Q: The target is an HTH LytTR-type domain-containing protein from Emticicia: MKTIENANQVSIGGRQKVCPNEVIMLQADVNYSIIHLSDGTKLIVATTLKKLEERFRQFAFIRMNKSYLVNQQFVVEEHENAMKLSNSIIINFSRRRGRNWKERQTL

The starting binder is a nanobody, numbered sequentially along its chain: QVQLQESGGGLVQAGGSLRLSCAASGNIFSNYYMGWYRQAPGKEREFVAAINSLGYTNYADSVKGRFTISRDNAKNTVYLQMNSLKPEDTAVYYCASGFREYWGQGTQVTVSS

A: All the structures and outcomes here are computed predictions, not measurements.

Q: What does Gly98→Asn + Phe99→Leu + Arg100→Lys do in the binder's CDR3?

A: Gly98 grazes the target, Phe99 packs against target Ile62, Gln72, Val75 and Met83, and Arg100 forms a salt bridge with target Glu78. The predicted effect is positive, and this variant becomes the parent for further mutations. Asn98 hydrogen-bonds to target Gln72, Leu99 trades packing against target Val75 for Trp101, and Lys100 keeps the bridge. Adding a polar contact while preserving hydrophobicity and charge may help, though no mutation is isolated.

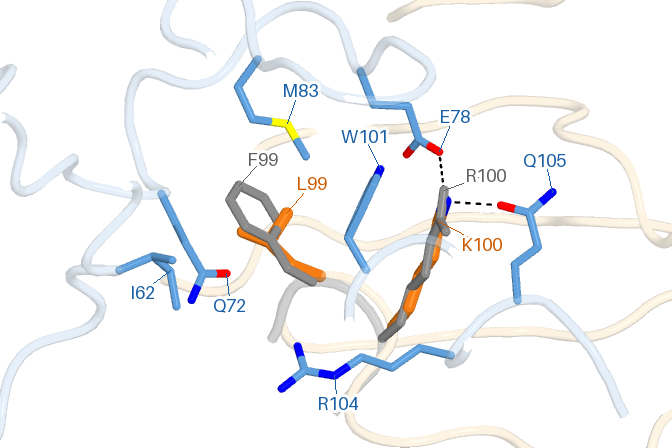
Phe99→Leu + Arg100→Lys, old side chains gray and new ones orange, with target residues including Ile62, Glu78, Met83 and Trp101 in blue. The close-ups each come from a single predicted structure, whose polar contacts are dashed; the text counts only contacts that most of the models share.

Q: What about Asn31→Thr + Ser53→Asp?

A: Both parent residues brush target Gln73, and Asn31 also lies near target Ala60 and Gln72. The result is a large predicted loss, with no reliable binding pose. Such faint contacts don't explain it.

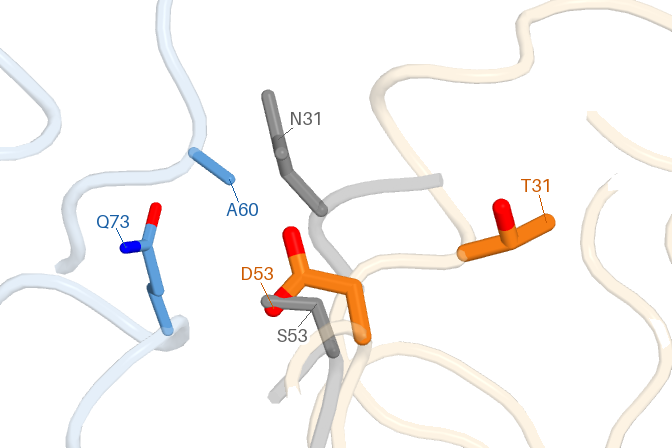
Asn31→Thr + Ser53→Asp, overlaid on the parent's pose beside target Ala60 and Gln73.

Q: And Tyr32→Phe + Tyr33→Glu + Glu101→Ile?

A: Tyr32 rests on target Ala60, Tyr33 contacts target Val75 and hydrogen-bonds to Gln72 and Glu78, and Glu101 skims target Arg104. The set is predicted to be very harmful, and no convincing complex emerges. A carboxylate at 33 could repel target Glu78, although the other mutations may contribute.

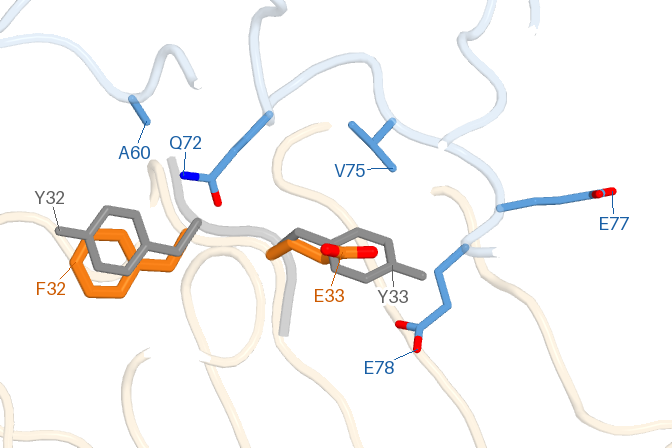
Tyr32→Phe + Tyr33→Glu, overlaid on the parent's pose near target Ala60, Gln72, Val75 and Glu78.

Q: How does Tyr56→Leu fare in CDR2?

A: The tyrosine lies against target Val76. With leucine, the nanobody is much less likely to bind, by the model, and its placement is uncertain. Perhaps this spot needs a side chain with a polar tip.

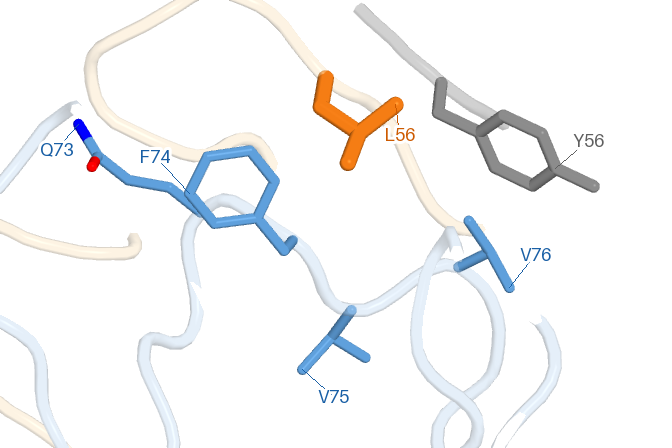
Tyr56→Leu beside target Gln73, Phe74, Val75 and Val76.

Q: And Tyr56→Glu, replacing that same contact with target Val76?

A: This is a predicted gain, and it is carried forward. Glu56 still meets target Val76 and adds a hydrogen bond to target Ser86, suggesting that its carbon stem and polar end are both useful. In CDR1, binder Phe29 now reaches target Gln58 and Ala60, and binder Asn31 bonds to the backbone of that alanine.

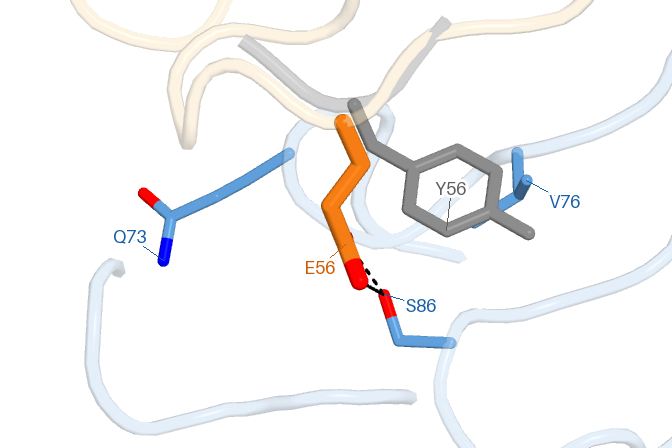
Tyr56→Glu with target Gln73, Val76 and Ser86.

Q: What happens with Asn58→Arg?

A: Asn58, in CDR2, sits against target Glu77. On this parent the predicted effect is strongly negative, leaving no dependable pose. The contacts offer no explanation, since arginine would seem to suit an acidic neighbor.

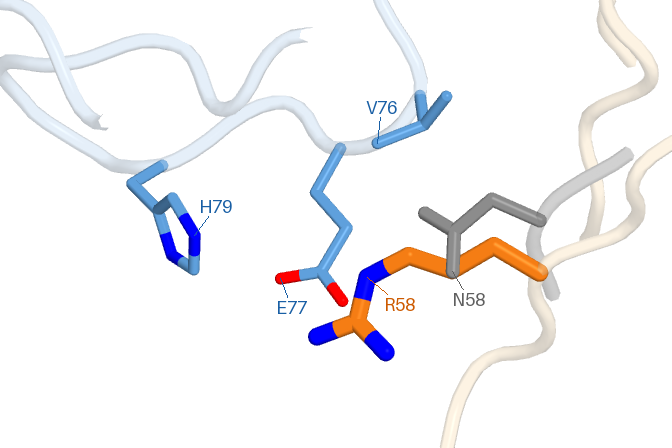
Asn58→Arg near target Val76, Glu77 and His79.

Q: What about Tyr32→Asn + Ser53→Ala?

A: Tyr32 now only grazes target Ala60 and Gln72, and Ser53 brushes target Gln73. The pair is predicted to be helpful and joins the parent. The new residues touch the same neighbors just as lightly, so direct contacts don't account for the gain.

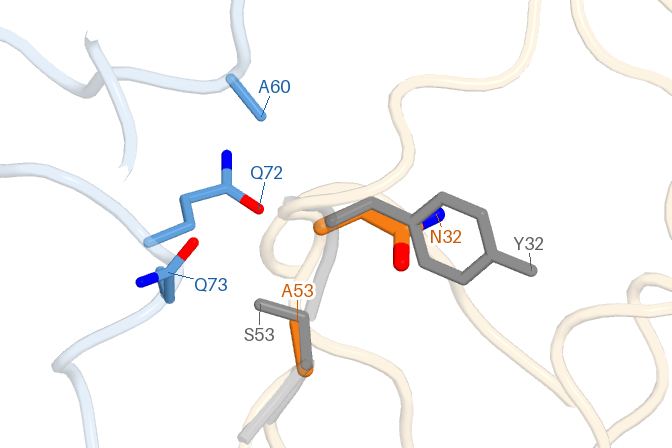
Tyr32→Asn + Ser53→Ala with target Ala60, Gln72 and Gln73.

Q: What does Asn32→Tyr + Lys100→Arg do?

A: Asn32 has little contact, while Lys100 pairs with target Glu78 and lies against Trp101, Arg104 and Gln105. Restoring these two starting residues brings a large predicted loss. Arg100 keeps lysine's contacts and Tyr32 meets target Ala60, but binder Phe29 loses target Gln58, Phe59 and Ala60. That lost CDR1 packing may be the cost.

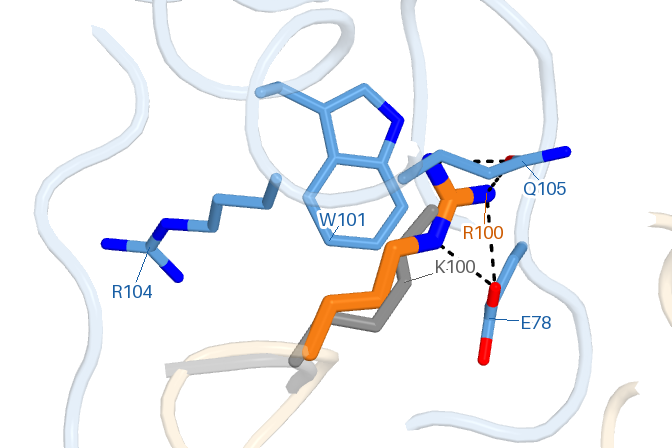
Lys100→Arg among target Glu78, Trp101, Arg104 and Gln105.

Q: And Asn31→Thr + Asn52→Met + Asn98→Gln?

A: All three asparagines make hydrogen bonds: Asn31 to target Ala60, Asn71 and Gln73, Asn52 to the target backbone at Gln73 and Val75, and Asn98 to target Gln72. By the model, binding becomes far less likely, with no settled pose. These bonds probably depend on short, precisely placed amides, a group methionine lacks altogether.

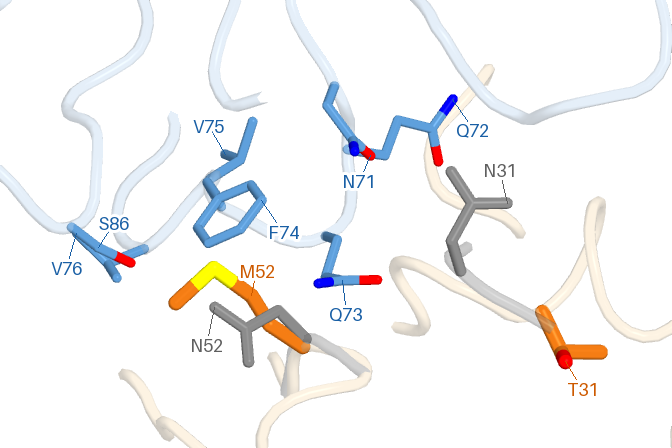
Asn31→Thr + Asn52→Met, overlaid on the parent's pose near target Asn71, Gln73 and Val75.

Q: How about Phe29→Met + Asn31→Trp + Ala53→Trp?

A: Phe29 covers target Gln58, Phe59 and Ala60, Asn31 makes the bonds just described, and Ala53 skims target Gln73. The predicted effect is strongly negative. Trp53 packs against target Gln73, but Met29 retains only target Phe59, Trp31 finds no stable partner, and binder Asn52 loses its hold on target Gln73. Added bulk seems a poor substitute for those hydrogen bonds.

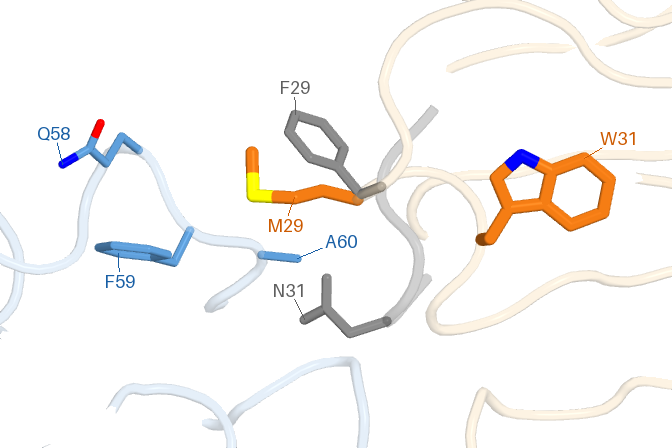
Phe29→Met + Asn31→Trp near target Gln58, Phe59 and Ala60, with the parent overlaid on the variant's pose.

Q: What comes of Phe29→Tyr + Ser30→Met + Lys100→Tyr?

A: Phe29 lies on the target's Gln58–Ala60 loop, Ser30 has no lasting contact, and Lys100 pairs with target Glu78. This variant is predicted to be very harmful and cannot be placed reliably. Removing the positive charge beside target Glu78 is one plausible cause.

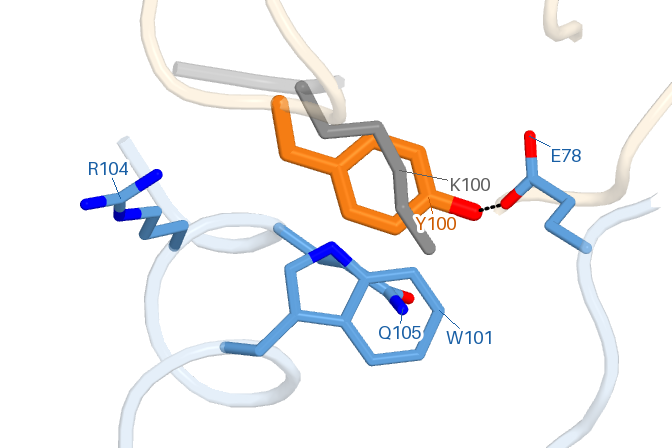
Lys100→Tyr with target Glu78, Trp101, Arg104 and Gln105.

Q: And Ile28→Thr + Asn58→Arg?

A: Ile28 has no consistent partner, and Asn58 still rests on target Glu77. The nanobody is more likely to bind, by the model, so this becomes the parent. Arg58 forms a salt bridge with target Glu77, Thr28 stays unengaged, and the backbone of binder Asn98 bonds to target Arg104. The bridge may help, but Asn58→Arg alone is a large predicted loss on the earlier parent, so its value apparently depends on binder position 28, 32 or 53.

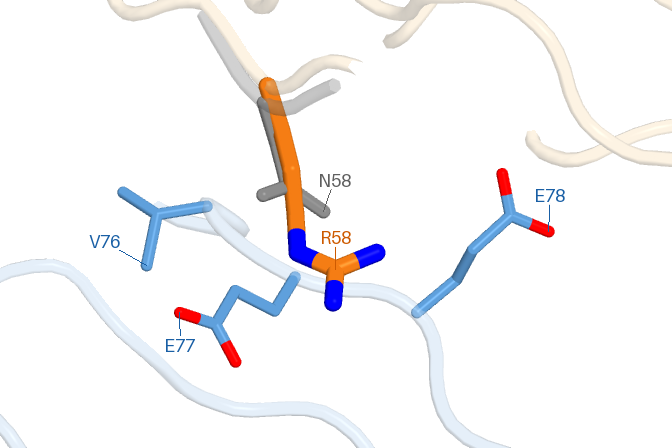
Asn58→Arg beside target Val76, Glu77 and Glu78.

Q: What about Leu54→Phe + Arg58→Asn + Asn98→Gly?

A: Leu54 packs against target Gln73 and Phe74, Arg58 pairs with target Glu77, and Asn98 bonds to target Arg104. A large predicted loss follows. Phe54 keeps leucine's partners, but the bridge and the bond disappear, along with some CDR1 contacts. That points toward the two reversions without clearing Phe54.

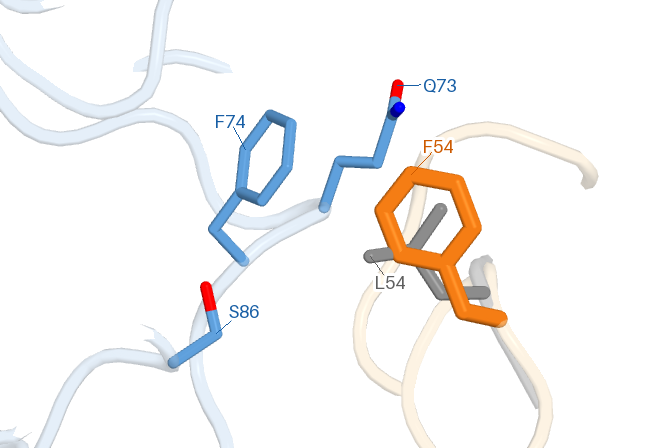
Leu54→Phe with target Gln73, Phe74 and Ser86.

Q: How does Asn32→Tyr + Tyr33→Phe fare?

A: Asn32 hardly meets the target, whereas Tyr33 lies against target Val75 and hydrogen-bonds to Glu78. The predicted effect is sharply negative, with no trustworthy pose. Losing the hydroxyl that bonds to target Glu78 may matter, as may the returning bulk at binder position 32.

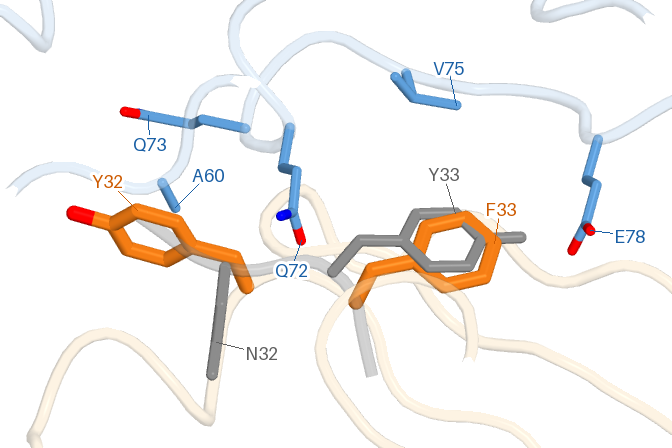
Asn32→Tyr + Tyr33→Phe near target Ala60, Gln72, Val75 and Glu78.

Q: And Phe29→Tyr + Tyr33→Phe + Leu99→Pro?

A: Phe29 covers the target loop around Phe59, Tyr33 bonds to target Glu78, and Leu99 nestles among target Ile62, Met83 and Trp101, its backbone bonding to Arg104. The model makes binding much less likely and finds no clear arrangement. Proline could distort CDR3, compounding the loss of the binder's Tyr33 hydroxyl.

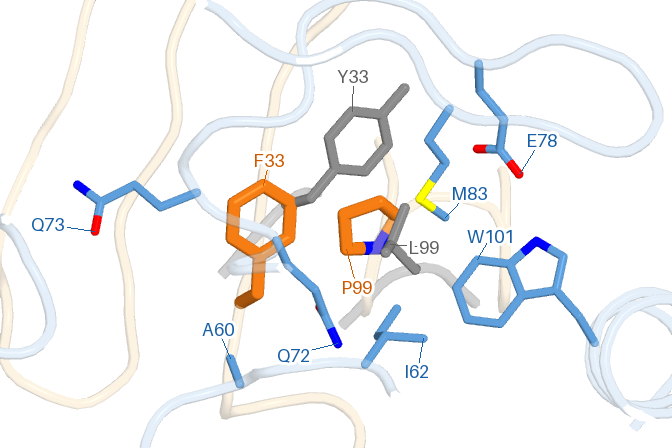
Tyr33→Phe + Leu99→Pro with target Ile62, Gln72, Glu78, Met83 and Trp101.

Q: What does Asn98→Ser + Leu99→Asn do?

A: Both parent residues bond to target Arg104 through their backbones, and Leu99 occupies that hydrophobic patch. The pair is predicted to be highly harmful, leaving the pose unresolved. Asparagine is close to leucine in size, but its polar amide probably suits those nonpolar neighbors badly.

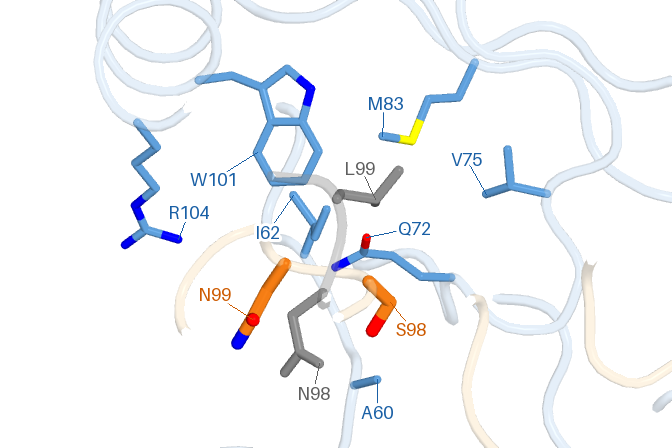
Asn98→Ser + Leu99→Asn among target Ile62, Met83, Trp101 and Arg104.

Q: What about Phe29→Asp + Glu101→Ile?

A: Phe29 lies across target Gln58, Phe59 and Ala60, while Glu101 just brushes target Arg104. The predicted loss is large, and no credible complex forms. A small charged residue likely cannot replace the ring's packing, though Ile101 may share the blame.

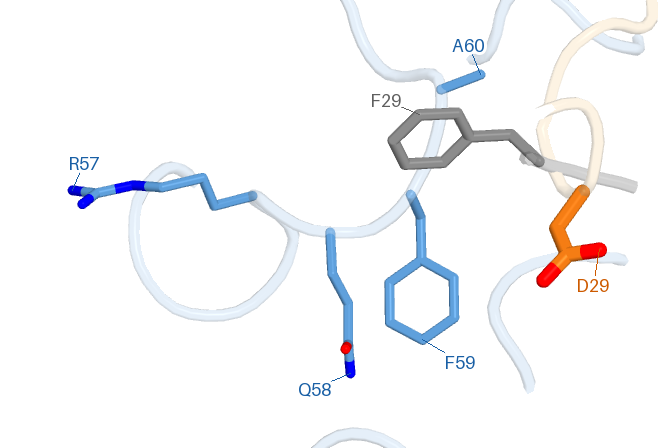
Phe29→Asp beside target Arg57, Gln58, Phe59 and Ala60.

Q: And Ala53→Phe + Asn98→Ser?

A: Ala53 now sits against target Gln73, and Asn98 bonds to target Arg104. The predicted effect is strongly negative. Phe53 reaches target Asn21 as well as Gln73, but the pose shifts, Ser98 lacks the bond, and CDR1 loses contacts with target Gln58 and Ala60. The larger ring may displace the binder, or serine may support CDR3 less well.

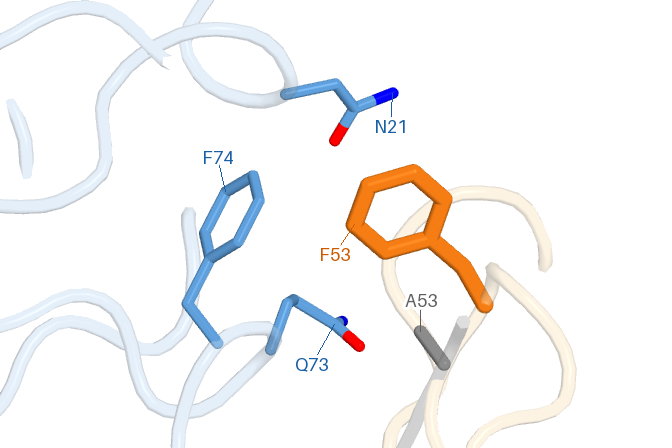
Ala53→Phe with target Asn21, Gln73 and Phe74.

Q: Which design comes out best overall?

A: It carries Ile28→Thr + Tyr32→Asn + Ser53→Ala + Tyr56→Glu + Asn58→Arg + Gly98→Asn + Phe99→Leu + Arg100→Lys. Its interface is confidently modelled, and it is predicted to be far more likely to bind than the starting nanobody.

Its sequence is: QVQLQESGGGLVQAGGSLRLSCAASGNTFSNNYMGWYRQAPGKEREFVAAINALGETRYADSVKGRFTISRDNAKNTVYLQMNSLKPEDTAVYYCASNLKEYWGQGTQVTVSS

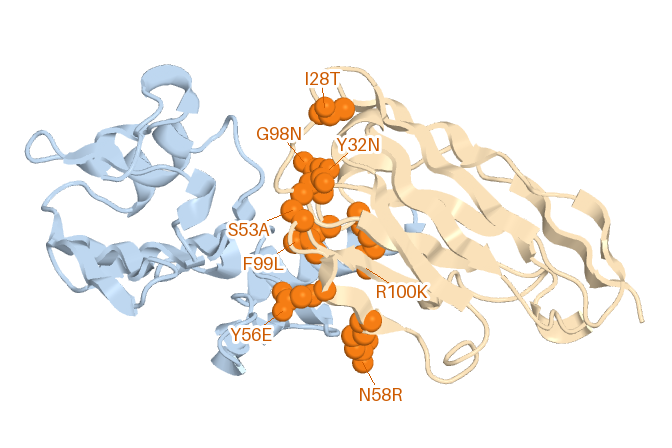
The final complex, with the target pale blue, the binder pale orange and side chains that differ from the start as orange spheres.

Q: What does this target want from a binder?

A: The predictions favor a hydrophobic residue such as leucine at binder position 99, against target Ile62, Met83 and Trp101. They also favor surrounding target Glu78 with a positive charge from binder Lys100 and hydroxyls from binder Tyr33 and Tyr37. In CDR1, Phe29 supplies a ring for the target's Gln58–Ala60 loop, and Asn31 a short amide for backbone bonding. CDR2 does well with another such amide at 52, a small residue at 53, leucine at 54 and glutamate at 56, the only gain traced to a single mutation. Binder Arg58 suits target Glu77, but only in some sequence contexts.

The predictions disfavor leucine at 56 and variants with bulky residues at 31 or 53, tyrosine restored at 32, asparagine or proline at 99, or replacements for Phe29, Tyr33 or Asn98. Apart from position 56, those warnings come from combined mutations, so each is less certain on its own.